# Side-chain changes in a nanobody designed against a bacterial peptidase

The starting design is a 123-residue nanobody modelled against a peptidase from Pseudomonadota, which it meets with both its CDR loops and its framework. Nothing here was measured: all structures and effects on binding are computed.

Target: MSACAGSEPFALQVIGNSMMPEFPDGCIVIIEPDGVIKDGSYVVADTDEEVLLRRARTDGNKWWLEALEPGHPDIPSPGPTSMRGLVIQRAGRRRKDRKYYL

Starting design: QVQLQESGGGLVQAGSSLRLACAATGSDFSTNLMGWYRQAPGKQRGMVAIITSGGITFYADSVKGRFTISRDNAKNTVYLQMNSLKPEDTATYYCHANVVRPGREVNNYERYWGQGTQVTVSS

In silico complex, binder last:
Amino acid sequence: MSACAGSEPFALQVIGNSMMPEFPDGCIVIIEPDGVIKDGSYVVADTDEEVLLRRARTDGNKWWLEALEPGHPDIPSPGPTSMRGLVIQRAGRRRKDRKYYL
Amino acid sequence: QVQLQESGGGLVQAGSSLRLACAATGSDFSTNLMGWYRQAPGKQRGMVAIITSGGITFYADSVKGRFTISRDNAKNTVYLQMNSLKPEDTATYYCHANVVRPGREVNNYERYWGQGTQVTVSS
């Protein structure tokens, strides 16, 4: 498969509070479409109705998507094939607001 | 749906300036998250600068203080002013747009890339 626009890292702005406090509303994340997704990875994932930023979880057999903010039920997931990419960086205007994930 | 066309690349000496432009057509530009990315041969494409619909900017550490992203919503154009260019800035520069659908708590988006424009900085 040749490289295409969907395979390159890109920035995405977080909307809403479901991933507080780690990803506040309006923050910028860098997404790696070809990243290796493991238990605890932060991901952009498709669900039946929407595209979500979530923490991917697995027990080795099943996958599910967790919000960090309380009050959001876990969402069953088919796994990494349903995920658009791995969060590898939280961008920030100040150095203290930046974080790398990998 | 969205088409992005970059211009302004070229070959320049170290220490020079260049201004890249990216013209967008095909959708309402004012709501898009826009950005510049670059890719040198053998390297992964990386973020250079991001500008939100509200004009808030973010920069890679390697270009902060030297590069400035801006947008002109009346012209549907995003710019990258590149000052104090270094040989390590040599890359193909790509414009990127995220179109985010409003009214959702979480992102739902479409992504668009331009064709790229070459910047070569010689010593």

Numbering is sequential along each chain, with no antibody scheme applied. Binder Tyr37 and Asn98 hydrogen-bond to the backbone of target Ala11, and binder Asn107 to that of Gln13 in the same strand. In CDR3, Tyr109 covers a hydrophobic patch, while Phe58 of CDR2 rests on target Ile28, Gly92 and Arg93. Each step modifies, and is compared with, the parent sequence, meaning the best design so far.

## Step 1

With serine in place of Asn108 and alanine in place of Tyr109, both in CDR3, predicted binding is reduced. Tyr109 covers target Phe10, Leu12, Val44 and Val51, whereas alanine only grazes Arg84. Ser108 gains contact with target Leu12, probably too little to replace the ring.

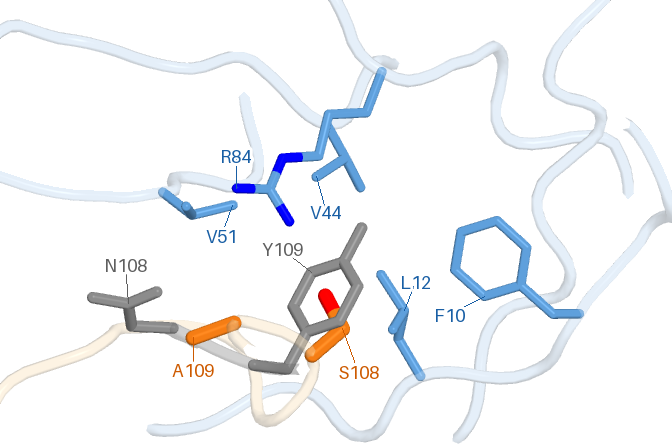
Tyr109Ala and Asn108Ser, with old side chains gray, new ones orange, and target Phe10, Leu12, Val44 and Val51 blue. Only one of the repeated predictions is pictured each time, with dashes for its possible hydrogen bonds; a bond that most other predictions lack is treated as absent in the text.

## Step 2

Leucine in place of Ile50 and tyrosine in place of Thr52, in CDR2, are predicted to be strongly deleterious. Originally Ile50 rests on target Ala11 and Thr52 brushes Gln13. The variant cannot be placed reliably, so crowding by tyrosine is only a conjecture.

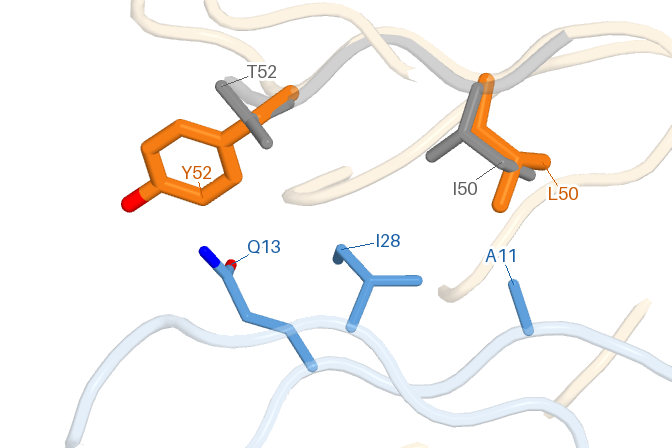
Thr52Tyr and Ile50Leu, overlaid on the earlier pose, with target Ala11, Gln13 and Ile28.

## Step 3

A CDR3 with arginine in place of Asn98 and lysine in place of Arg104 greatly underperforms in silico. The original residues hydrogen-bond to the target backbone at Ala11 and Glu49, respectively. No dependable pose emerges; arginine may be too long for the asparagine's site.

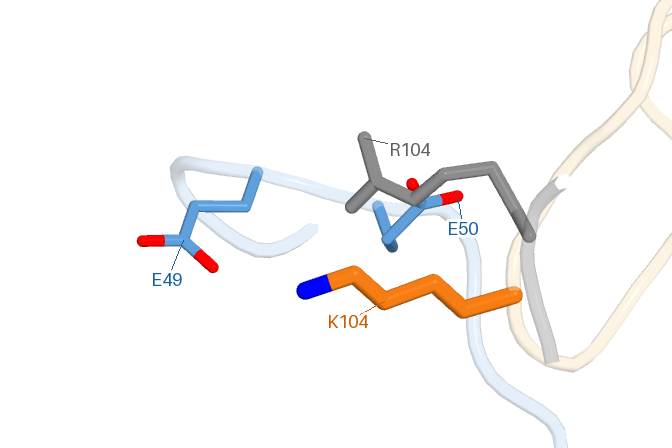
Arg104Lys with target Glu49 and Glu50.

## Step 4

Serine in place of Ile56 and isoleucine in place of Phe58 reduce predicted binding. Both CDR2 positions lose their packing against target Arg93, and Ile58 lies on Ile28 and Ala91. A new salt bridge from binder Glu105 to target Arg54 apparently does not compensate.

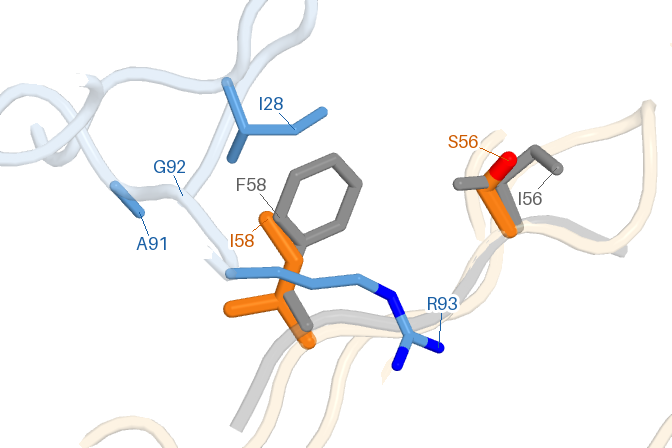
Phe58Ile and Ile56Ser with target Ile28, Ala91, Gly92 and Arg93.

## Step 5

Carrying proline in place of Phe58 and arginine in place of Asn108, the design underperforms in silico. Pro58 trades the ring's contacts for target Ile30, and Arg108 finds no lasting partner. The binder shifts and its Tyr37 loses the bond to target Ala11, perhaps because proline distorts the binder's backbone.

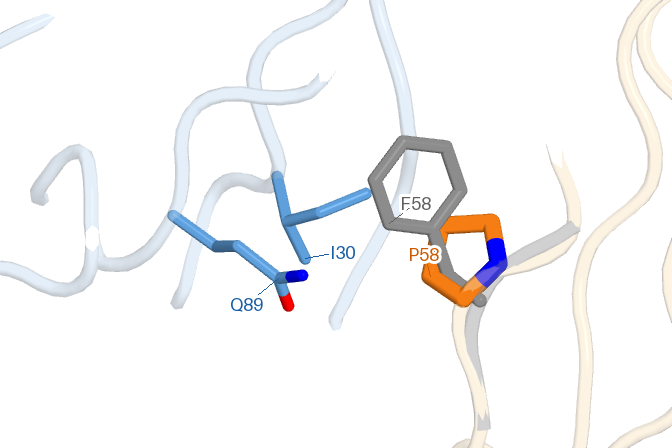
Phe58Pro with target Ile30 and Gln89, the old binder overlaid on the new pose.

## Step 6

Proline in place of Asn107, together with serine in place of Tyr109, is predicted to be deleterious. Proline, which cannot donate a hydrogen bond, touches target Leu12 but gives up the link to Gln13. Ser109 leaves the hydrophobic patch uncovered. Either loss could be responsible.

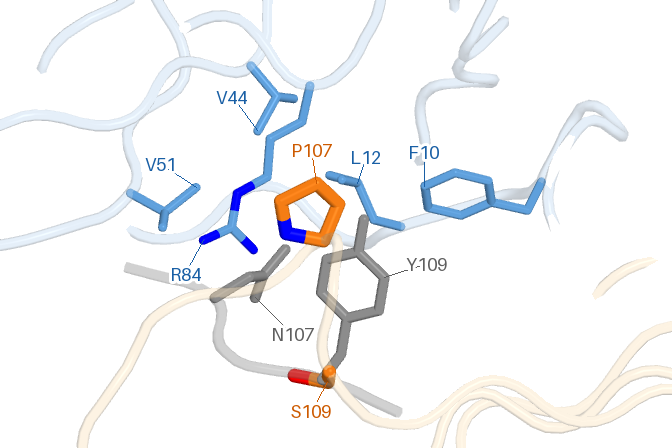
Asn107Pro and Tyr109Ser with target Phe10, Leu12, Val44 and Val51, the old binder overlaid on the new pose.

## Step 7

With methionine in place of Thr52 and tyrosine in place of Arg104, predicted binding is sharply reduced. In the parent sequence, Thr52 skims target Gln13 and Arg104 bonds to the Glu49 backbone. The variant's placement is too uncertain for contacts to explain the result.

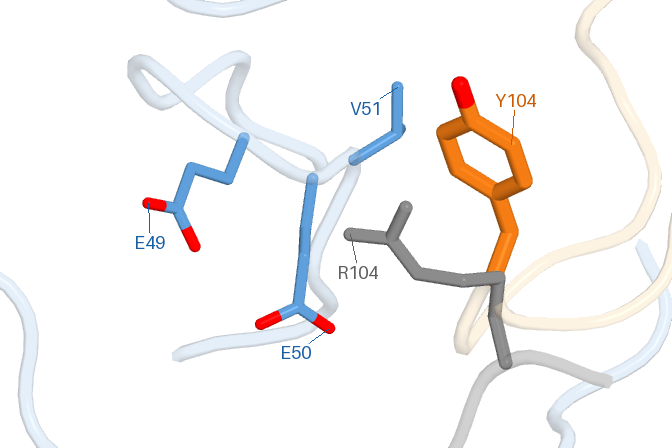
Arg104Tyr with target Glu49, Glu50 and Val51.

## Step 8

Glutamine in place of Leu33, in CDR1, and tyrosine in place of Thr52 are predicted to be highly deleterious. Leu33 sits against target Ala11, Leu12 and Ile28, a nonpolar surface that may suit an amide poorly. As with the earlier enlargements of residue 52, no reliable pose results.

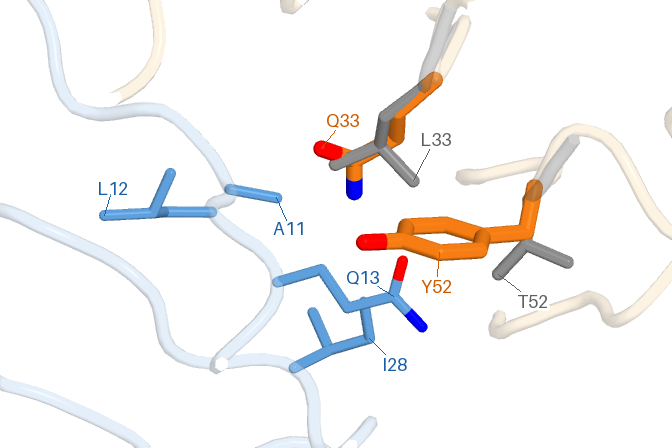
Leu33Gln and Thr52Tyr, overlaid on the earlier pose, with target Ala11, Leu12, Gln13 and Ile28.

## Step 9

The variant with valine in place of Phe58 and tyrosine in place of CDR3's Arg111 underperforms in silico. Val58 keeps target Ile28 but exchanges Gly92 and Arg93 for Ala91, while residue 111 moves from target Phe10 to Leu12. The pose shifts, costing framework Gln44 its hydrogen bond to target Glu32.

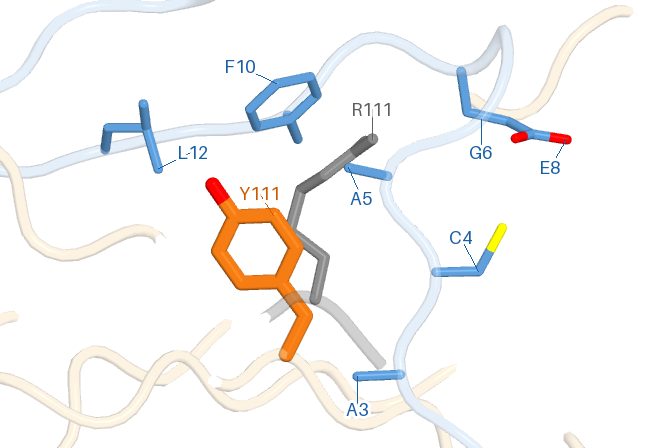
Arg111Tyr with target Glu8, Phe10 and Leu12.

## Step 10

Arginine in place of Asn98 and tyrosine in place of Asn107 greatly reduce predicted binding. Both asparagines hydrogen-bond to the target strand, at Ala11 and Gln13, and the variant has no well-defined pose. Bulky side chains plausibly obstruct so close an approach.

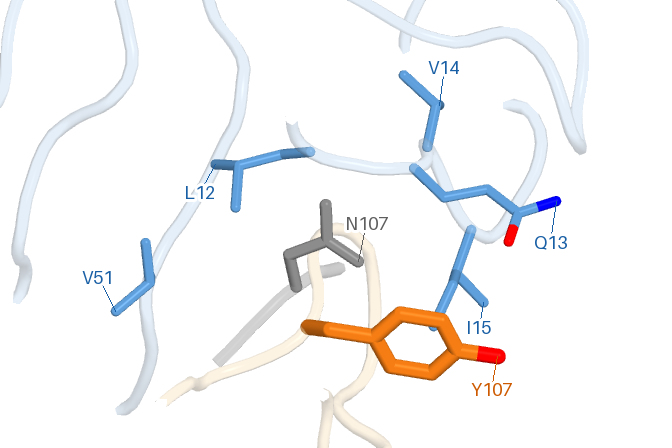
Asn107Tyr with target Leu12, Gln13, Val14 and Ile15.

## Step 11

With arginine in place of Thr57 in CDR2 and isoleucine in place of Asn108, predicted binding is reduced. Residue 57 loses its backbone hydrogen bond to target Arg93, possibly through repulsion between the arginines. Ile108 gives up a faint contact with target Val51. The starting design remains the parent sequence.

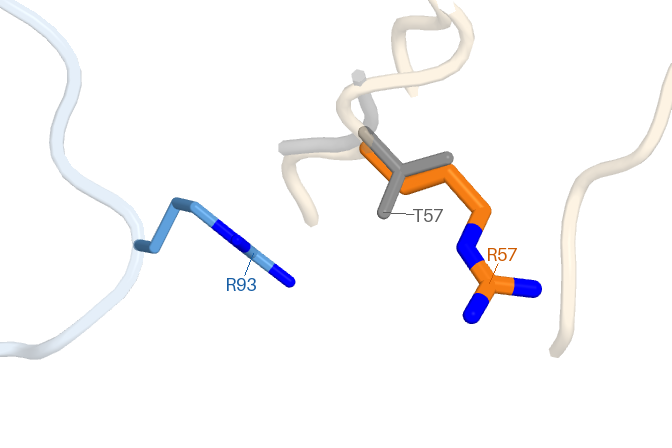
Thr57Arg with target Arg93.

## Step 12

Tyrosine in place of Arg104 and serine in place of Asn107 improve predicted binding, and both changes are kept. Tyr104 exchanges the bond to target Glu49 for packing on Glu50 and Val51. Ser107 retains a hydrogen bond to the target's Gln13 backbone and adds main-chain pairing with it, while the binder settles into a shifted pose. Since Tyr104 is tolerated here, Met52 becomes the likelier culprit in step 7.

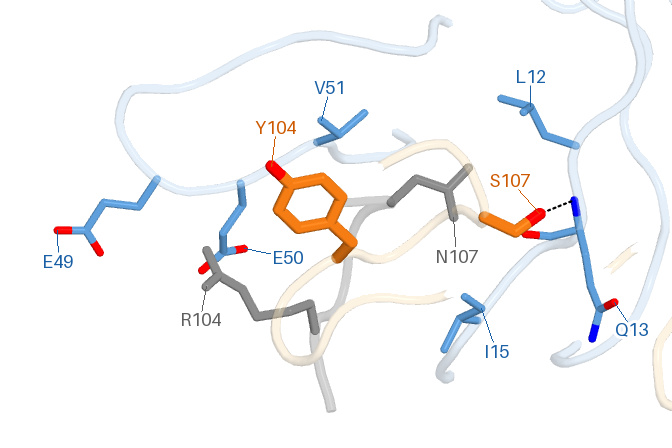
Asn107Ser and Arg104Tyr with target Gln13, Ile15, Glu49, Glu50 and Val51, the old binder overlaid on the new pose.

## Step 13

With valine in place of Ile50 and serine in place of Thr52, the design outperforms the parent sequence in silico and replaces it. Val50 keeps target Ala11 and adds Ile28; Ser52 stays on Ile28 but releases Gln13. Binder Leu33 and Phe58 also regain Ile28, suggesting that the trimmed side chains let their neighbours close around it.

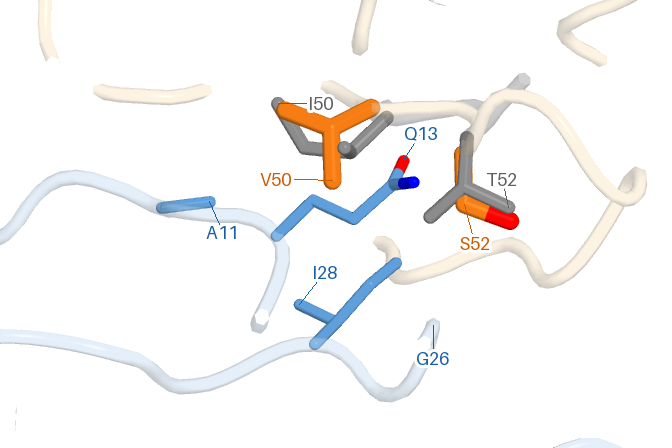
Thr52Ser and Ile50Val with target Ala11, Gln13, Gly26 and Ile28.

## Step 14

Leucine in place of both Ser53 in CDR2 and Asn98 is predicted to be strongly deleterious. Ser53 hydrogen-bonds to target Gln13, and Asn98 to the Ala11 backbone. The leucines lose these bonds, and nonpolar contact between Leu98 and target Leu12 seems a poor substitute.

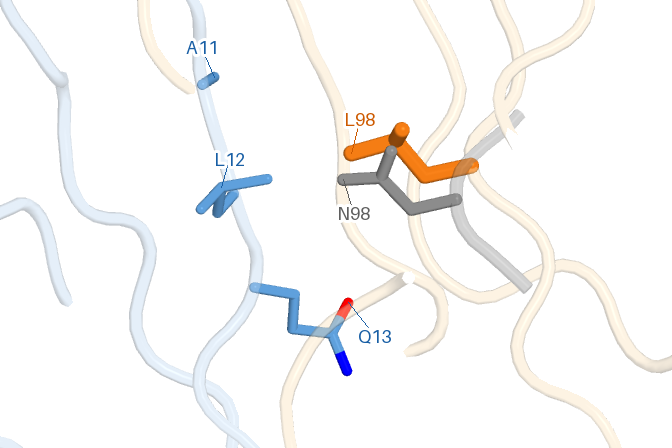
Asn98Leu with target Ala11, Leu12 and Gln13.

## Step 15

With histidine in place of both Ser52 and Arg111, the design underperforms in silico by a wide margin. His52 leans on target Gln13 instead of Ile28, and neighbouring binder Ser53 loses its bonds to Gln13. Residue 111 has no persistent contact in either design, so bulk at 52 is the more probable cause.

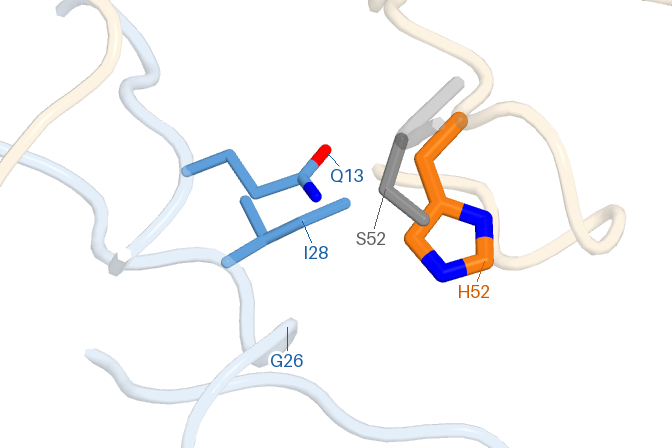
Ser52His with target Gln13, Gly26 and Ile28.

## Step 16

Leucine in place of Arg101 and threonine in place of Ser107, in CDR3, are predicted to be beneficial and are retained. In the current parent sequence, Ser107 only brushes target Gln13 and Ile15. Threonine, with its extra methyl group, packs against both and restores hydrogen bonding to the Gln13 backbone. Residue 101 engages the target in neither design, though an indirect contribution is possible.

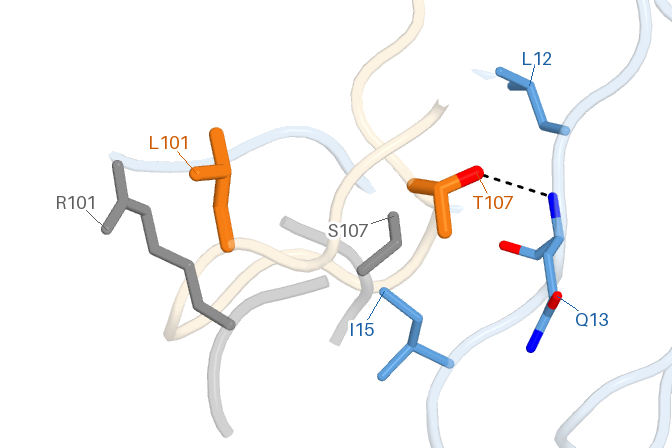
Ser107Thr and Arg101Leu with target Leu12, Gln13 and Ile15, the old binder overlaid on the new pose.

## The final design and the target's preferences

Best design overall: QVQLQESGGGLVQAGSSLRLACAATGSDFSTNLMGWYRQAPGKQRGMVAVISSGGITFYADSVKGRFTISRDNAKNTVYLQMNSLKPEDTATYYCHANVVLPGYEVTNYERYWGQGTQVTVSS

It carries Val50, Ser52, Leu101, Tyr104 and Thr107, has a confidently modelled interface, and far outperforms the starting design in silico.

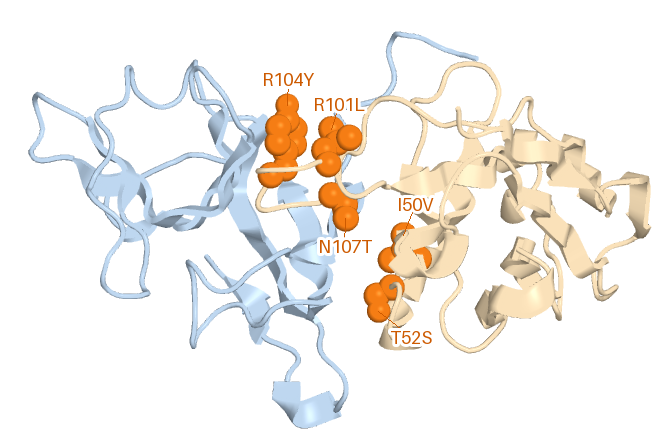
The final complex, with the target pale blue, the binder pale orange and changed side chains as orange spheres.

Because all changes come in pairs, preferences at single positions are inferences. The predictions favor compact polar residues along the target strand from Phe10 to Gln13: binder Asn98 bonding to Ala11 alongside Tyr37, and binder Ser53 and Thr107 bonding to Gln13. Binder Glu105 extends this network by main-chain pairing with target Ile15 and Val51 and a salt bridge to Arg54.

They also favor nonpolar cover nearby. Binder Leu33, Val50, Ile56 and Phe58 surround target Ile28, together with a small residue at 52. Binder Tyr109 lies on target Phe10 and Leu12, and binder Tyr104 on target Val51. The predictions argue against bulk at binder position 52, replacing Asn98, proline or tyrosine at 107, and removing the aromatic rings at 58 and 109.